Researcher: The target is a DUF2513 domain-containing protein from Priestia, possibly just one domain of it: MERNMDLIREILIYVKDEADDLHAFTIDMEEYEENSIEYNTRLLGKEGYLEGRFNGDRCTVHALTWKGHDFLDNAMNNNIWNKTKQIVKEKGGSVSFAILTDLVKQVALSHFNIK

The starting antibody Fv, numbered sequentially along each chain, is: VH: QVQLVQSGAEVKKPGSSVKVSCKASGGKFLEEYLGWVRQAPGQGLEWVGSVYPLKDKTNYARKFQGRVTITADKSSNIAYMELTSLRFEDTAVYYCARIAQFVSDDRPDFDFSAMDVWGQGTTVTVSS VL: QSALTQPPSASGSPGQSVTISCTGTYNDNEDYDGVSWYQQHAGKVPKLMIFEDSKRPSGVPDRFSGSKSGNTASLTVSGLQAEDEADYYCSSYDTDLREYVFGGGTKLTVL

A model of the two together, with the target as the first chain:
Amino acid sequence: MERNMDLIREILIYVKDEADDLHAFTIDMEEYEENSIEYNTRLLGKEGYLEGRFNGDRCTVHALTWKGHDFLDNAMNNNIWNKTKQIVKEKGGSVSFAILTDLVKQVALSHFNIK
Amino acid sequence: QVQLVQSGAEVKKPGSSVKVSCKASGGKFLEEYLGWVRQAPGQGLEWVGSVYPLKDKTNYARKFQGRVTITADKSSNIAYMELTSLRFEDTAVYYCARIAQFVSDDRPDFDFSAMDVWGQGTTVTVSS
Amino acid sequence: QSALTQPPSASGSPGQSVTISCTGTYNDNEDYDGVSWYQQHAGKVPKLMIFEDSKRPSGVPDRFSGSKSGNTASLTVSGLQAEDEADYYCSSYDTDLREYVFGGGTKLTVL
């Protein structure tokens, strides 16, 4: 299984929309294979974007972390996201999560004409 | 202290609908999760669904999906559970309950929940 | 249909201890939502006795204790009294179905 940038964003959106401040839940998206969802969810959890349990057969999630919210606030804008993906593709098609977070932030700053 | 007071008993015909009310007094109703649980005569407890008024979120048990609607009126502090297309097997006592959030010192990234305050129940009888 | 299995009945004499089991609280994550226990006297509303496997709400006597090991939760009633005669239900939240699940209930008889 491999990291999928669009699936990563979709997982974060899913958790934001489904979180109820109380319950943990599993992620189910018809558009993606279960194994791909679990792999990318586990990566997001290990990188500190999600609160939940990531060590079992199925990941369970109950919230975005502060880091997850900050990332998603920029990544939800399609112009920012598409530009970010284009830059990643031009730079060899893969970056670390730390670099991805910084890149999304830099693209957002440029998009809003800040700095 | 939170108290939950429910509407009175109902006798309904098959195919009709029932709407049960649950009025919360005391506490912060807008911040309360409210759940609905039913109990058929001589049977156990069965989950129906919930509402979280603050974020306008509802959840329905799969068994009742498409037949149940749970709402909350924030201005009156009343939650409602409406069940449509009633059947004889829907005869039960319907309870509303507060789903309380408990902070865990053992698990600071994860809260626990349970139904700590219950209404008195509303008997719904489906009979021809 | 309940995913939590309880014995249909249990009994004990005054002063004894009785343990009620609740099996099927399976998890692929060890840290999911805990098991709760509810007491219901005949004709009365349920009352929360235990939450988070073993914690008691204010006002519940410490002779009611809970535990969980593997896929089995247990409610123990020590120093059994006549007023403990009631139905007892375990409950847990199913993270896949996003529903609360109740055991079938155990009728506790005090002999």

Modeller: Every structure and effect on binding here is a prediction, untested by experiment.

Researcher: The first step is VH F110Y, where the phenylalanine rests against target H62. True or false: it weakens binding.

Modeller: False; predicted binding barely shifts, so the starting design remains the incumbent. The tyrosine moves onto target R53, while VL N29 and D31 lose their contacts there, possibly an even trade.

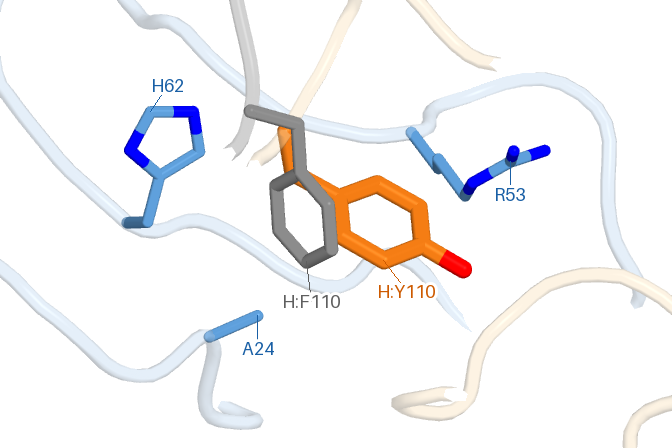
VH F110Y near target R53 and H62, with the old side chain gray, the new one orange and target residues blue. Each close-up shows one of several predicted models, with close polar atoms joined by dashes; the text counts only contacts that most of the models share.

Researcher: VH Y33 hydrogen-bonds to the target's D20 backbone and packs against D20 and L22. Does Y33H, together with VH F110P, weaken or strengthen binding?

Modeller: It strengthens predicted binding, and both mutations enter the incumbent. Histidine keeps the hydrogen bond and L22 contact, while proline makes no steady contact and VL N29 loosens from R53. Proline may stiffen CDR-H3, but neither mutation can be credited alone.

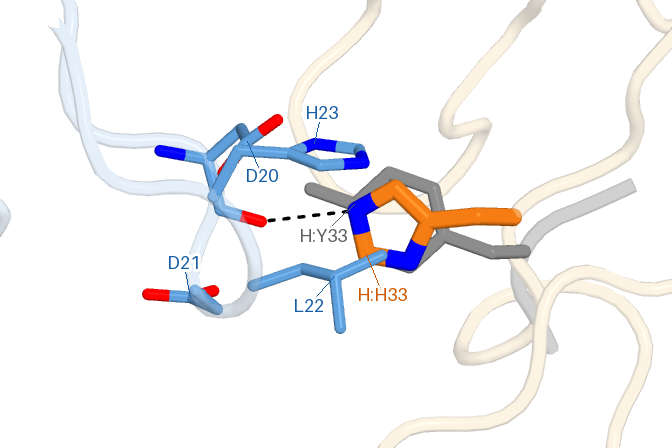
VH Y33H beside target D20 and L22.

Researcher: VH K55 forms a salt bridge with target D21, and VH K57 bonds to the D17 backbone. VL T95 nestles against target A24, F25 and T60, pairing backbones with T26. Your call on K55H, K57Y and T95W together: keep, cut, or indifferent?

Modeller: Cut; predicted binding falls sharply, leaving no reliable placement. Removing positive charge beside an acidic loop could be responsible, as could crowding from tryptophan.

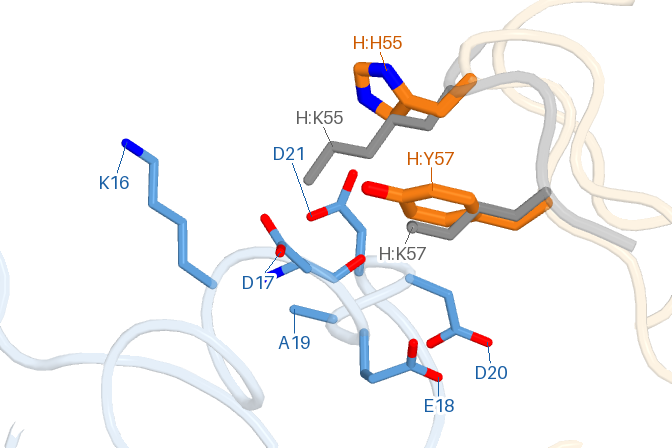
VH K55H and K57Y overlaid on the earlier pose, near target D17 and D21.

Researcher: Next come VL D31E, R98F and Y100R. D31 grazes target R53, and Y100 packs and hydrogen-bonds with H23. R98 forms a salt bridge with target E18, bonds to Y14 and the T26 backbone, and leans on F25. True or false: binding weakens.

Modeller: True, greatly, and the predicted pose becomes uncertain. Phenylalanine cannot supply arginine's polar bonds, though the other mutations may contribute.

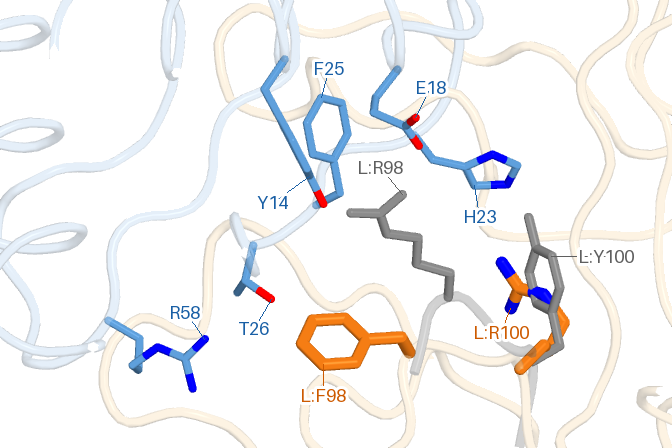
VL R98F and Y100R overlaid on the earlier pose, near target E18 and H23.

Researcher: VL N29 now just brushes target R53, and VL Y93 joins Y100 against H23. Do N29A, Y93H and Y100L weaken or strengthen binding?

Modeller: They weaken it severely in the prediction, with no dependable pose. Replacing both tyrosines around H23 is the likeliest cause.

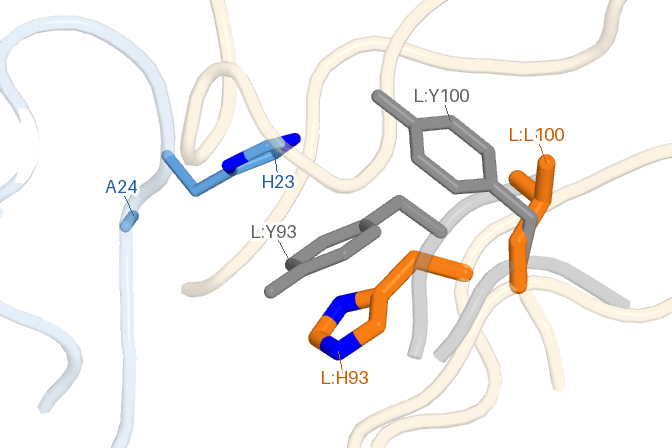
VL Y93H and Y100L overlaid on the earlier pose, near target H23.

Researcher: What about VL D28L with N29D? D28 has no steady partner, and N29 has only that faint contact with target R53. Keep, cut, or indifferent?

Modeller: Indifferent; computed binding is flat, and the incumbent stays. Leucine finds no partner and aspartate still only skims R53, suggesting both positions are peripheral.

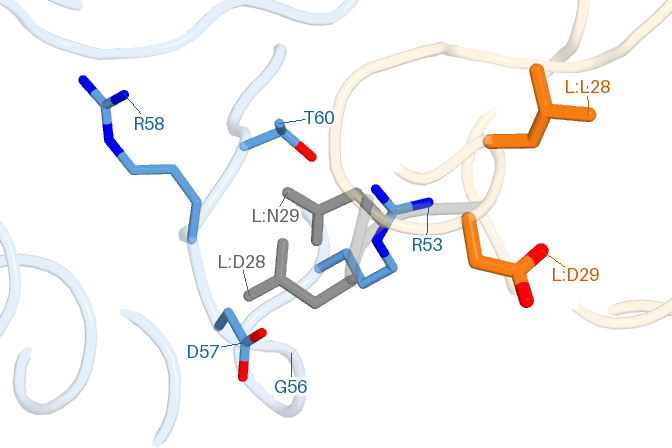
VL D28L and N29D near target R53 and D57.

Researcher: Take VL Y93D alone, replacing a ring that lies against target H23. True or false: binding weakens.

Modeller: True; the predicted loss is large, and no convincing pose remains. This isolates Y93 as important, probably because a short, charged side chain cannot replace its broad packing surface.

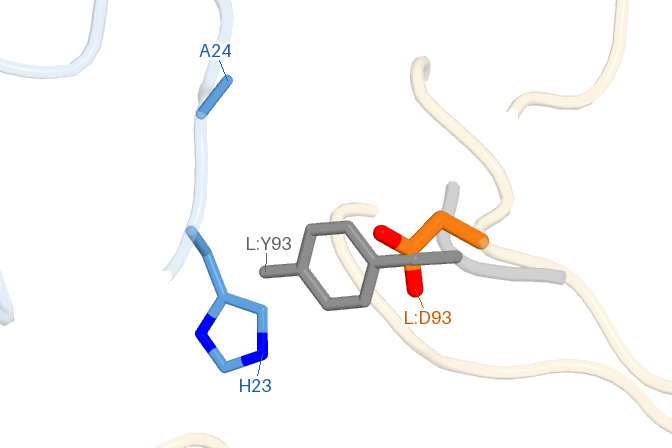
VL Y93D overlaid on the earlier pose, near target H23 and A24.

Researcher: VH Y52 packs against target D20 and D21 and hydrogen-bonds to D21. VH I99 touches target L22, and VH D111 grazes L22 and H62. Do Y52I, I99V and D111L weaken or strengthen binding?

Modeller: They weaken predicted binding, so the incumbent holds. Isoleucine retains only the D20 contact, valine leaves L22, and leucine barely reaches it. VH H33 also loses its hydrogen bond, and VH K55 and S113 lose packing, suggesting a looser grip on the whole loop.

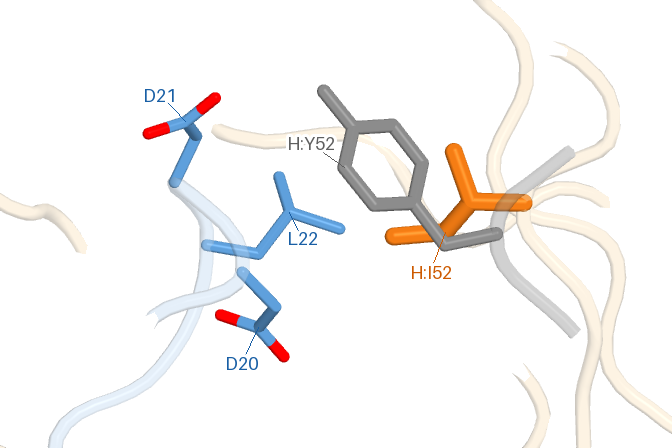
VH Y52I beside target D20 and D21.

Researcher: Give me a call on VL R98L alone, at the arginine linking target Y14, E18, F25 and T26.

Modeller: Cut; modelled binding drops steeply and the pose is unresolved. Leucine offers neither charge nor side-chain hydrogen bonds, so that polar network appears central.

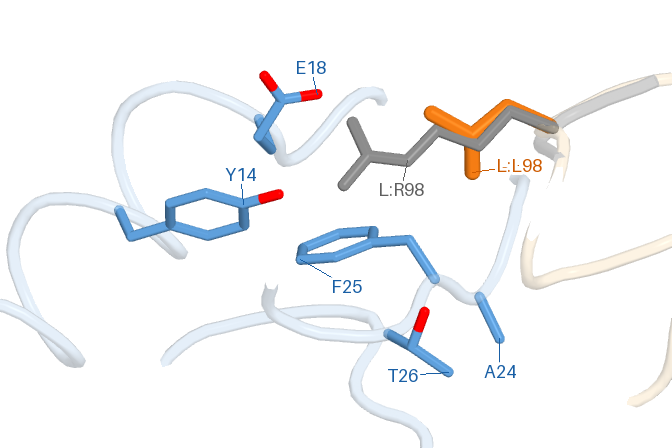
VL R98L near target Y14, E18, F25 and T26.

Researcher: Now combine VH I99V, at the target L22 contact, with VL Y93H and Y100K, at H23. True or false: binding weakens.

Modeller: True, and by a lot, with no trustworthy predicted pose. Losing both tyrosines again seems costly, although the shorter valine may share the blame.

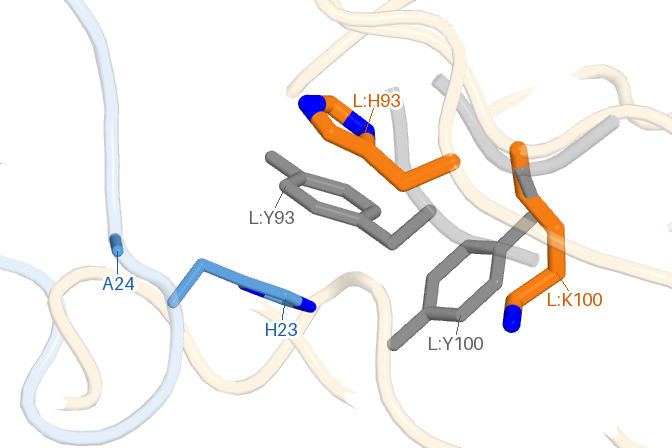
VL Y93H and Y100K overlaid on the earlier pose, near target H23.

Researcher: VL D28 has no lasting target contact. Does D28Q weaken or strengthen binding?

Modeller: Neither; predicted binding is steady, so D28 stays. Glutamine finds no partner either, which fits a tolerant position.

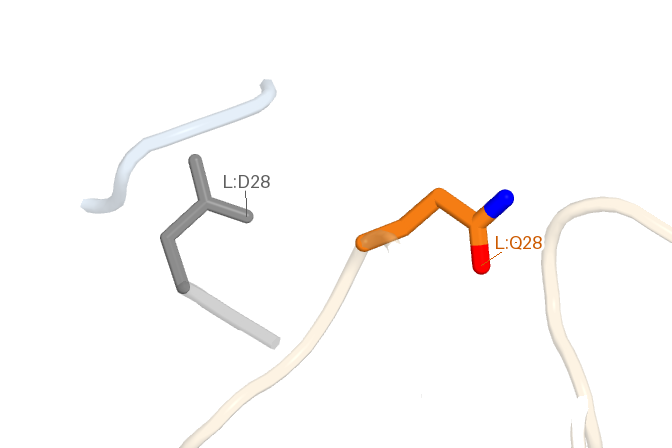
VL D28Q, with the old binder overlaid on the new pose and no target residue close enough to draw.

Researcher: VL D96 hydrogen-bonds to target T26 and forms a salt bridge with R58. Keep, cut, or indifferent on D96S?

Modeller: Indifferent; computed binding hardly moves, and the incumbent stands. Serine gives up both bonds, but VL D33 gains a salt bridge with target R53, which may compensate.

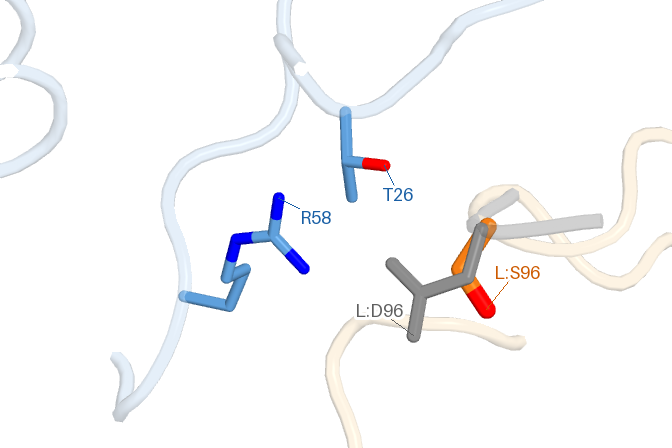
VL D96S beside target T26 and R58.

Researcher: Consider VH I99M with VL Y93L and R98Y, changing the contacts with target L22, H23 and the E18 region, respectively. True or false: binding weakens.

Modeller: True; predicted binding is far poorer, with no settled pose. Both VL positions have already proved sensitive alone, so this says little about methionine.

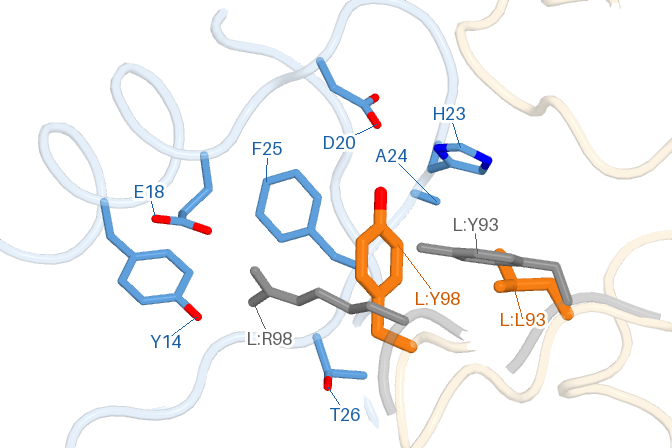
VL Y93L and R98Y overlaid on the earlier pose, near target E18 and H23.

Researcher: VH Y52 holds target D20 and D21, while VH S113 sits against L22. Do Y52R and S113G weaken or strengthen binding?

Modeller: They weaken it heavily in the prediction, and the placement is uncertain. Arginine might seem suited to aspartates, but it may fit worse than the ring. Glycine also removes packing and could loosen CDR-H3.

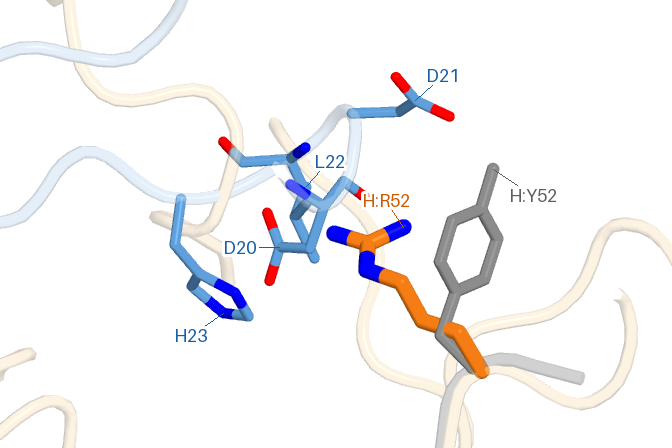
VH Y52R overlaid on the earlier pose, near target D20 and D21.

Researcher: Your call on VH D111A with VL Y100D? D111 lightly touches target L22 and H62, and Y100 bonds to H23.

Modeller: Cut; expected binding is much worse, without a credible pose. Losing Y100's ring and hydroxyl is the more obvious explanation, though D111 could help shape its loop.

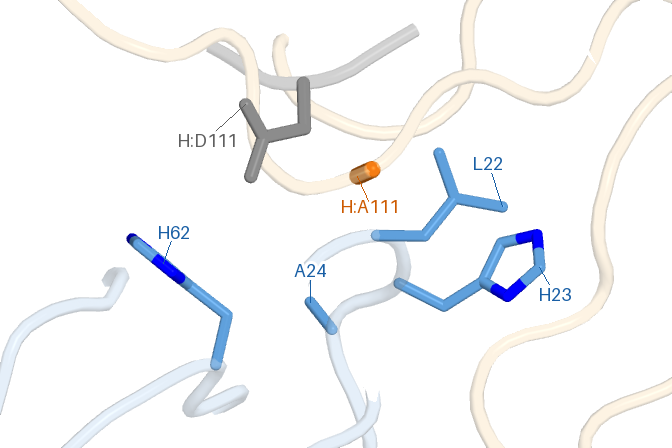
VH D111A near target L22 and H62.

Researcher: Next is VH S113P alone, where serine packs against target L22. True or false: binding weakens.

Modeller: False; predicted binding strengthens, making this the incumbent. Proline touches both L22 and H23, and VH H33 regains packing on target D20. The nonpolar ring probably suits leucine and may steady the loop.

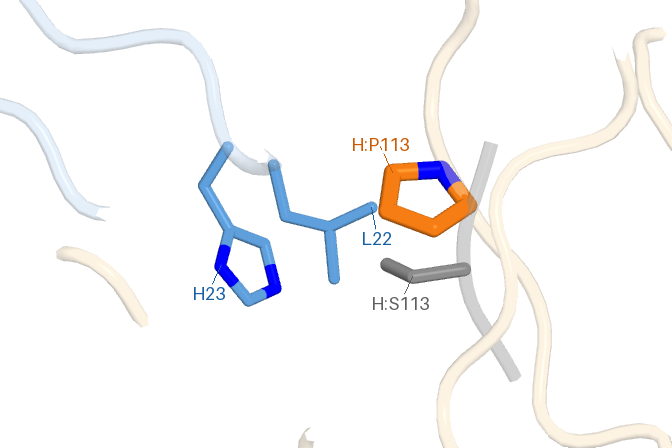
VH S113P beside target L22 and H23.

Researcher: VH A100 grazes target L22, VL D28 now sits near the like-charged target D57, and VL D53 has no steady contact. Do A100G, D28N and D53V weaken or strengthen binding?

Modeller: They strengthen predicted binding, and all are kept. Glycine still grazes L22, asparagine brushes T26 and R58, and valine has no steady partner. Target R53 gains packing from VH F112 and a salt bridge from VL D33. Relieved repulsion might help, but earlier neutral replacements of D28 changed little, so the cause remains unclear.

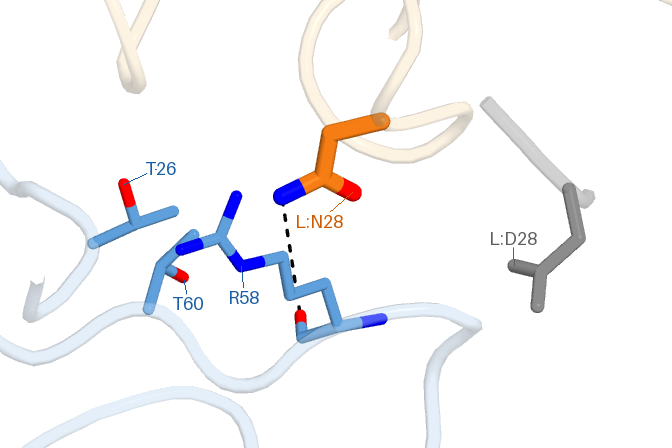
VL D28N near target T26 and R58, with the old binder overlaid on the new pose.

Researcher: Which design is best overall?

Modeller: This incumbent, carrying VH Y33H, A100G, F110P and S113P with VL D28N and D53V. It is predicted to bind far better than the start, with a confidently modelled interface: VH: QVQLVQSGAEVKKPGSSVKVSCKASGGKFLEEHLGWVRQAPGQGLEWVGSVYPLKDKTNYARKFQGRVTITADKSSNIAYMELTSLRFEDTAVYYCARIGQFVSDDRPDPDFPAMDVWGQGTTVTVSS VL: QSALTQPPSASGSPGQSVTISCTGTYNNNEDYDGVSWYQQHAGKVPKLMIFEVSKRPSGVPDRFSGSKSGNTASLTVSGLQAEDEADYYCSSYDTDLREYVFGGGTKLTVL

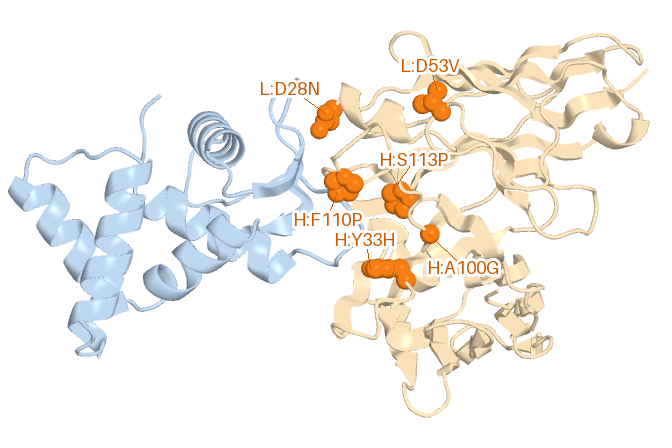
The final complex, with the target pale blue, the binder pale orange and side chains that differ from the start as orange spheres.

Researcher: What does this target want from a binder?

Modeller: The predictions favor a close grip on its stretch from D17 to T26. The clearest evidence supports arginine at VL 98 for target E18 and Y14, tyrosine at VL 93 against H23, and proline at VH 113 against L22.

Combined mutations suggest keeping tyrosines at VL 100 and VH 52 for hydrogen bonding and packing, lysines at VH 55 and 57 beside the acidic loop, isoleucine at VH 99 and a compact threonine at VL 95. Histidine at VH 33 holds the target's D20 backbone, while acidic VL E30 and D33 pair with target R53.

VL 28, 29 and 96 and VH 110 appear more tolerant. The predictions argue against stripping the charge from VL 98, replacing the tyrosines around target H23, or trading a well-fitted ring for charge alone.